Mutating a minibinder against a YgiT-type zinc finger protein

The target is a YgiT-type zinc finger domain-containing protein from Methanomicrobia, possibly a single domain of a longer chain. The binding site takes in its N-terminal loop, several strands and one face of a helix.

Target sequence: MEPCSLCGGEMEVKKVEVIKKVAGKVVVVKDVPAWVCKQCGERYYLIDTVERINEILREVSEEKVKVQKIFAAELNFKAAIPG

Starting binder, 94 residues: GPLDVFVRLDNISDNTINATLIFKRSKKGKIYTFLFEVKYKKKEFKKFKKVLNLTKKIIKKEKKNPKSDLKVLIKDLKKLIKAIKDLGLDVEVQ

Predicted structure:
Amino acid sequence: MEPCSLCGGEMEVKKVEVIKKVAGKVVVVKDVPAWVCKQCGERYYLIDTVERINEILREVSEEKVKVQKIFAAELNFKAAIPG
Amino acid sequence: GPLDVFVRLDNISDNTINATLIFKRSKKGKIYTFLFEVKYKKKEFKKFKKVLNLTKKIIKKEKKNPKSDLKVLIKDLKKLIKAIKDLGLDVEVQ
């Protein structure tokens, strides 16, 4: 087990979700393999994984892949609730 | 092989990605680490893909020559830095 480059913590291999905002849309890429630091939570990817993430995001922006649509809520930080 | 490369992606903004390339080279029981922080705009994916392809070539060269001097890797990494700059991408070396 190689230690985390940021904090020296123990690493584990797991599947993560990568969430990116692309052309005004929120895209979630599920089941992405990554090394994740158990101590600080930092994520490390292999080069092939990064390439695949980029290709998926491009294919989504070009509407070349089928996607599952999800519901999301968006709120302004400055929204005040009158008391 | 004797060289492992990892990438850390920092979600700075919708338009800008900070990708840290982490090179870990094993030699005689010691690990040498080199870090490059590459900032690129989302529209520059093709340029960043060229960076990754060059990095893969370094990994393949190291795999074929696992006992090579660390100076060979350092020279290859300097060439990679130059290539990143020539592509117009922002790179910072640790």

The binder's first strand runs along the target, with a backbone hydrogen bond from its V7 to target Y45, while its first helix lies against target I47, D48, V50 and E51. Each variant is made from the best design so far, called the reference, and compared with it. All structures and effects come from computer prediction, and none has been confirmed by experiment. Mutations always name binder residues.

The first variant is D4->N/T16->I. In the starting design, D4 lies near the like charge of target E2, and T16 makes no stable contact with the target. Predicted affinity is essentially unchanged. Neither new residue holds a contact, although binder K42 gains a hydrogen bond to the backbone of target K21. Any repulsion from E2 seems to matter little, and the starting design remains the reference.

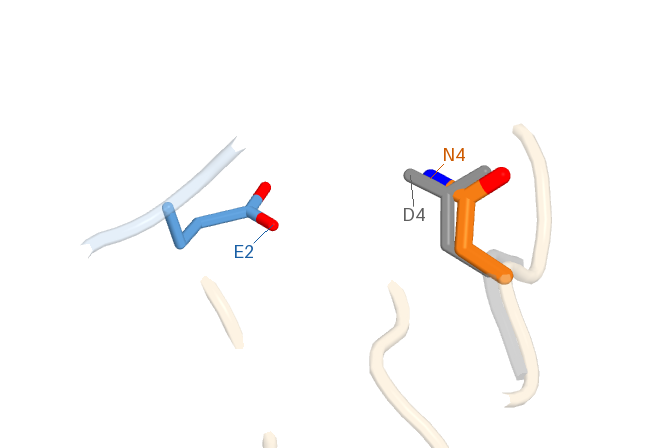
D4->N beside target E2, with the old side chain in gray, the new one in orange and target residues in blue. The close-ups each come from a single predicted structure, whose polar contacts are dashed; a bond that most other predictions lack is treated as absent in the text.

K56->N replaces a helix lysine that lies against target I47 and forms salt bridges with target D48 and E51. The variant is predicted to bind worse. Asparagine only grazes these residues, and a new salt bridge from binder D14 to target K21 does not compensate. Lysine probably suits this spot because its long stem covers the isoleucine while its charge reaches the acids.

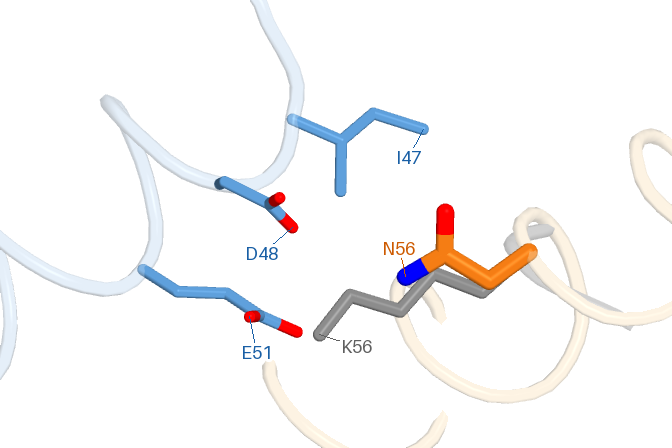
K56->N with target I47, D48 and E51.

D4->H/F48->Y changes the aspartate near target E2 together with a helix phenylalanine that brushes target V50 and N54. Computed binding goes down. H4 makes only glancing contact with E2, and Y48 has no lasting partner on the target. Such small contact changes do not explain the loss, which cannot be assigned to either mutation.

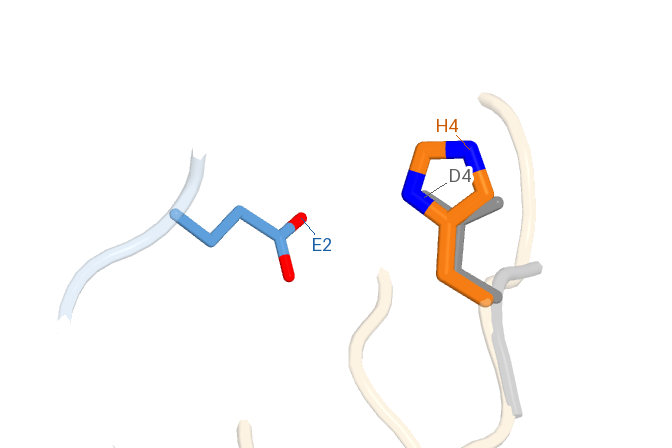
D4->H with target E2.

In V5->M/I22->R, the original valine rests on target I47, and the isoleucine, in the second strand, rests on target Y44. This pair is predicted to weaken binding greatly, and the binder can no longer be placed reliably on the target. Both positions trade a compact, branched side chain for a long, flexible one, and one also gains a charge. Either change could disrupt the hydrophobic fit.

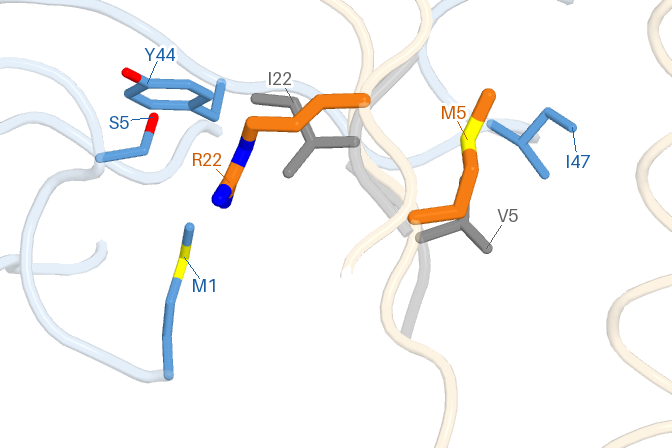
V5->M/I22->R with target M1, S5, Y44 and I47.

L52->F enlarges a helix residue that contacts target I47, V50 and E51. Computed binding stays about level, so the leucine is retained. Phenylalanine reaches the same residues, while binder K56 loses its packing against I47. The position appears to accept a larger hydrophobic group without profiting from it.

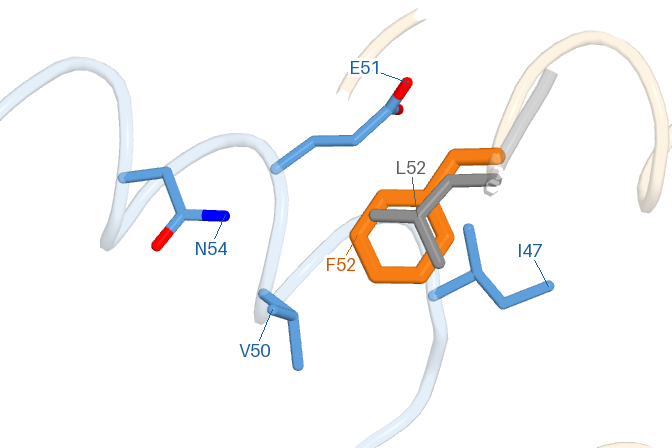
L52->F with target I47, V50, E51 and N54.

F6->Q/L9->I alters the first strand, where F6 lies against target W35, Y44 and L46, and L9 against target Y45 and V50. Predicted affinity decreases. Q6 keeps only Y44, and I9 only Y45. Lost hydrophobic contact is the likely cause, though the share of each mutation is unknown.

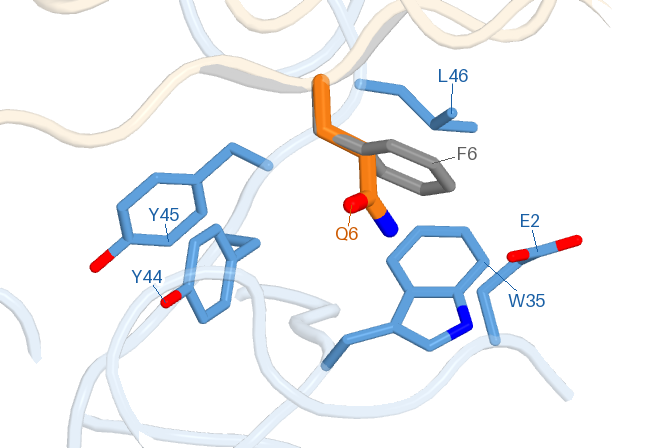
F6->Q with target E2, W35, Y44, Y45 and L46.

T55->Y puts an aromatic ring in place of a small helix residue touching target I47. The variant is predicted to bind more weakly. Tyrosine still touches I47 and finds no further partner. The contacts give no clear reason, but the ring may be too bulky for this space.

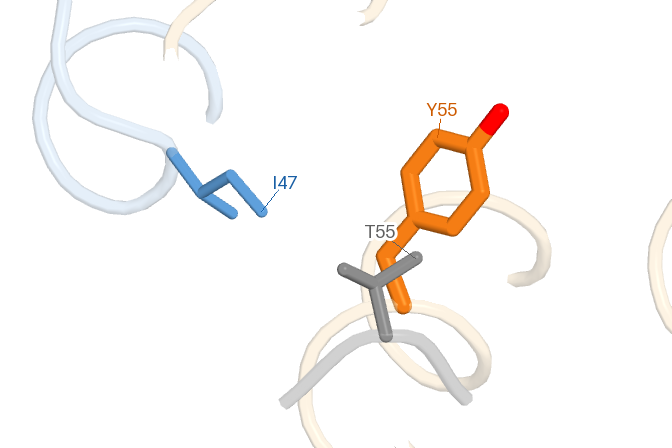
T55->Y with target I47.

The next variant is R8->D/F45->D. R8 lies across target L6, E42 and Y44 and forms a salt bridge with E42, whereas F45 just skims target N54. Computed binding drops sharply, and no trustworthy complex emerges. Aspartate at position 8 would face E42 with a like charge, which is a plausible cause, but the second aspartate may also contribute.

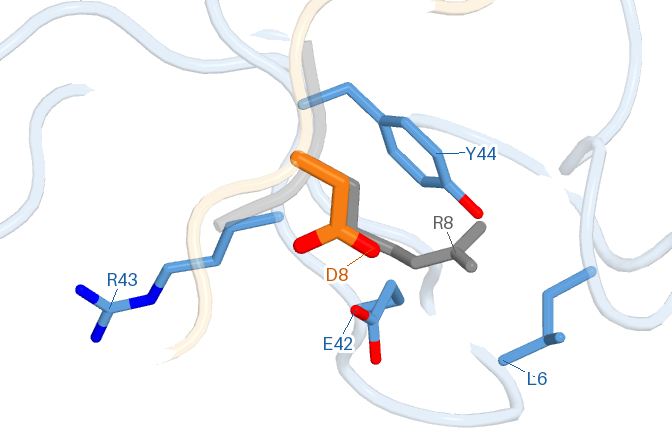
R8->D with target L6, E42, R43 and Y44.

V7->Q/I22->L changes the valine that pairs with the backbone of target Y45 and touches target I47 and V50, along with the isoleucine on target Y44. The variant is predicted to bind far worse, leaving the binder's position uncertain. A polar glutamine may be poorly suited to the greasy surface beside the paired strands. However, both variants that replace I22 fare badly, so its shape could matter too.

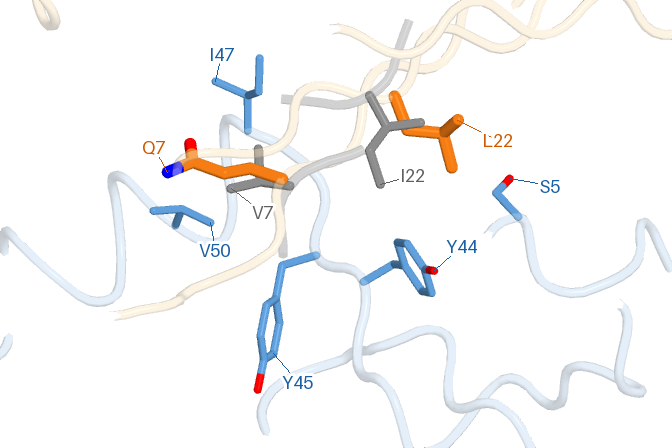
V7->Q/I22->L with target S5, Y44, Y45, I47 and V50.

R8->P changes only the arginine that bridges to target E42 and covers target L6 and Y44. Predicted affinity decreases steeply, again without a dependable binding arrangement. Proline cannot replace the arginine's charge or reach. It also lacks a backbone NH and fits poorly in strands, so the loss may reflect a distorted backbone as well as the missing side chain.

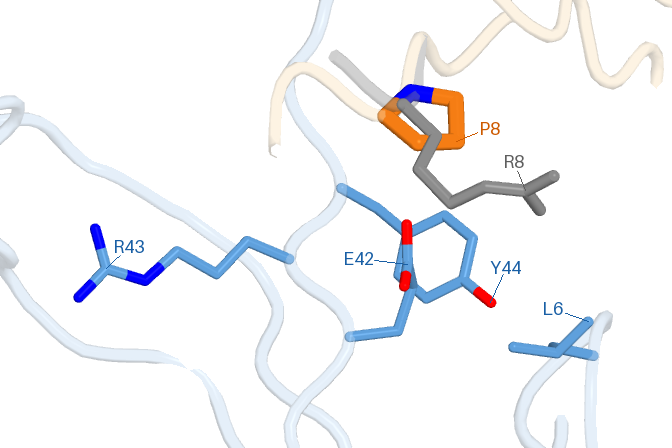
R8->P with target L6, E42, R43 and Y44.

F6->Y adds a hydroxyl to the ring that sits against target W35, Y44 and L46. This mutation is predicted to strengthen binding, and the variant becomes the reference. Y6 keeps W35 and L46 and exchanges Y44 for target M1. Elsewhere, binder D14 forms a salt bridge with target K21, and binder K42 hydrogen bonds to that residue's backbone. Unlike glutamine, tyrosine preserves the aromatic surface, and its extra reach may help engage the target's N-terminus. The hydroxyl shows no hydrogen bond to the target.

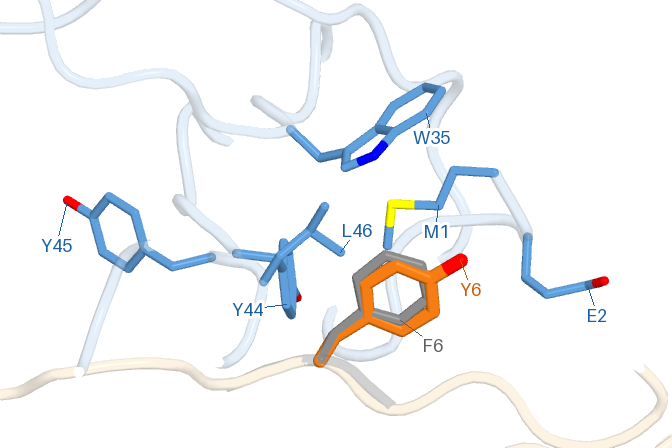
F6->Y with target M1, E2, W35, Y44, Y45 and L46.

N11->W/L35->F is made on this Y6 background. N11 touches and hydrogen bonds to target K20, while L35, in the third strand, has no persistent target contact. The variant is predicted to bind more tightly and takes over as the reference, carrying both mutations forward. W11 gives up the hydrogen bond but lies against target V18 and K20, and F35 reaches target S5. Binder V7 and F45 also settle against target I47 and N54, respectively, while the D14 salt bridge and the contact of binder L52 with target V50 disappear. The larger rings probably bury more surface, but neither can be credited alone.

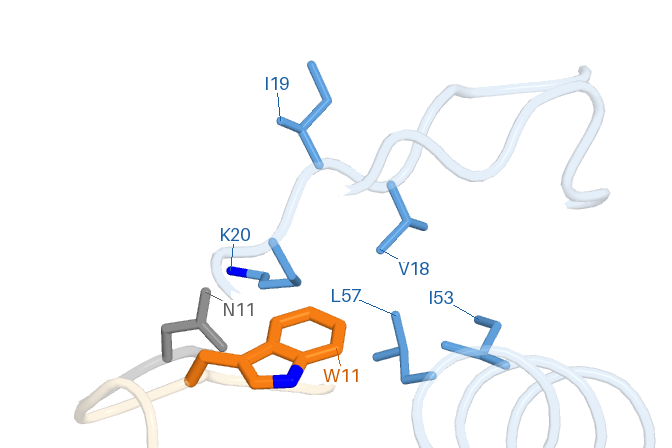
N11->W with target V18, I19, K20, I53 and L57.

In the current reference, D4 has no stable target contact, and K24 donates a hydrogen bond to the backbone of target P3. With D4->N/K24->P, computed binding goes down. N4 remains unengaged, and P24 touches target E2 but cannot supply the hydrogen bond. Since D4->N appeared earlier in a neutral variant, the proline is the likelier cause, perhaps also by disturbing the second strand.

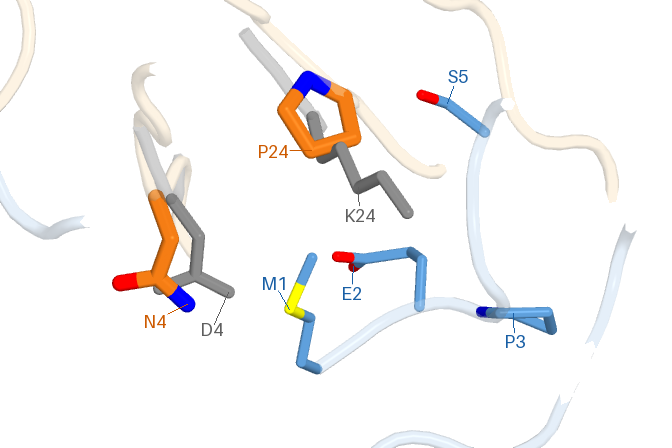
D4->N/K24->P with target M1, E2, P3 and S5.

F45->S removes the ring that now rests on target N54. Predicted affinity hardly moves, and the reference stands. Serine makes no steady contact with the target, suggesting that this packing contributes little. That also points toward position 8 as the main problem in R8->D/F45->D, although serine does not test the effect of a charge.

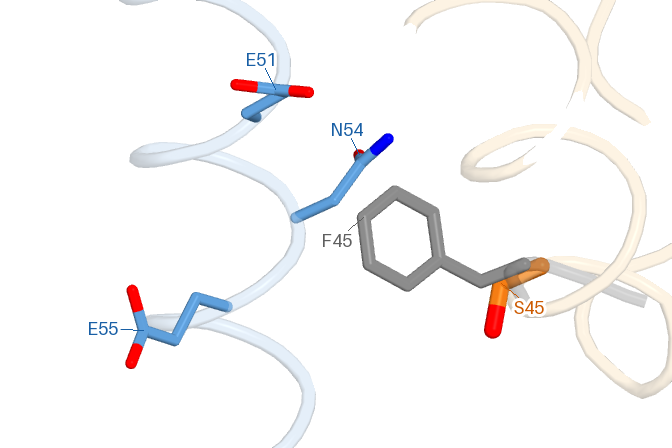
F45->S with target E51, N54 and E55.

D10->R/K56->F replaces an aspartate close to the like charge of target E42, and the lysine that contacts target I47, D48 and E51. The variant is predicted to bind worse. R10 does form a salt bridge with E42, but F56 keeps only the I47 contact. As with K56->N, the bridges to D48 and E51 are gone, and their loss may outweigh anything gained at position 10.

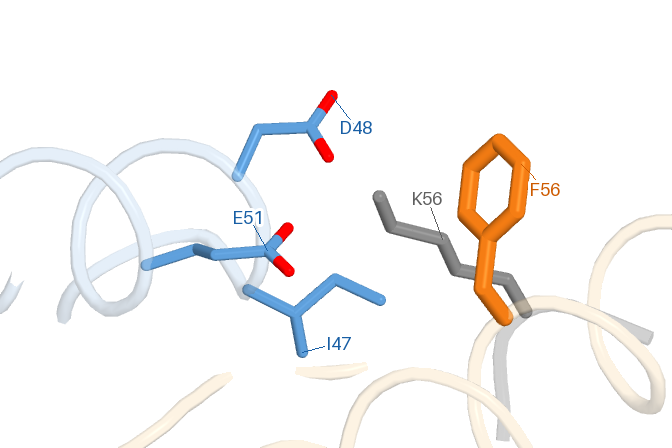
K56->F with target I47, D48 and E51.

N53->Y changes a helix residue in marginal contact with target E51. The variant is predicted to bind about as well as the reference and is not kept. Y53 finds no regular partner on the target, so the added ring probably lies outside the useful interface.

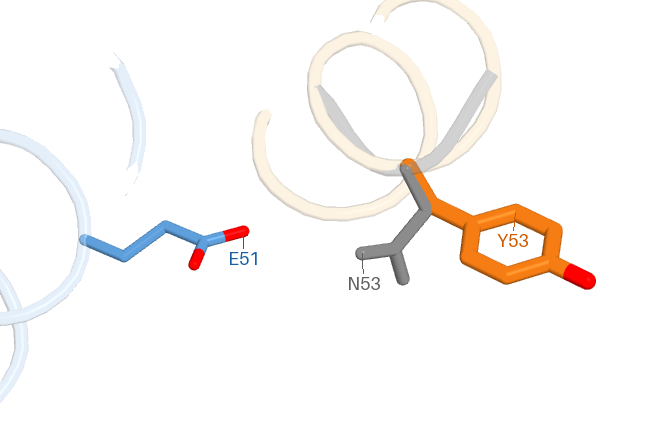
N53->Y with target E51.

The best design overall is therefore F6->Y/N11->W/L35->F. It is predicted to bind far better than the starting design, and its interface is modelled with confidence.

Final binder: GPLDVYVRLDWISDNTINATLIFKRSKKGKIYTFFFEVKYKKKEFKKFKKVLNLTKKIIKKEKKNPKSDLKVLIKDLKKLIKAIKDLGLDVEVQ

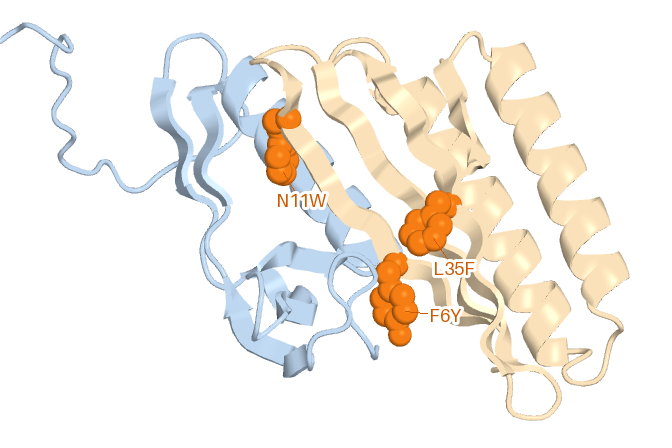
The final complex, with the target in pale blue, the binder in pale orange and side chains that differ from the start as orange spheres.

For this target, the predictions favor an intact first strand in the binder, paired through V7 with target Y45. Compact hydrophobic residues at binder positions 5, 7, 9 and 22 cover target Y44, Y45, I47 and V50, though they were changed only in pairs. Tyrosine is preferred at position 6, against target M1, W35 and L46. Tryptophan at 11, against target V18 and K20, and phenylalanine at 35, against target S5, are favored in combination.

The predictions also favor long, positive side chains at the target's acids, with binder R8 at E42 and binder K56 at D48 and E51, and they support keeping binder K24 at the backbone of target P3. On the binder's helix, position 52 accepts leucine or phenylalanine, while 45 and 53 appear to contribute little. The changes to avoid are proline in the contacting strands, polar replacements in the hydrophobic patch, a bulky ring at 55, and loss of the positive charge at 8 or 56.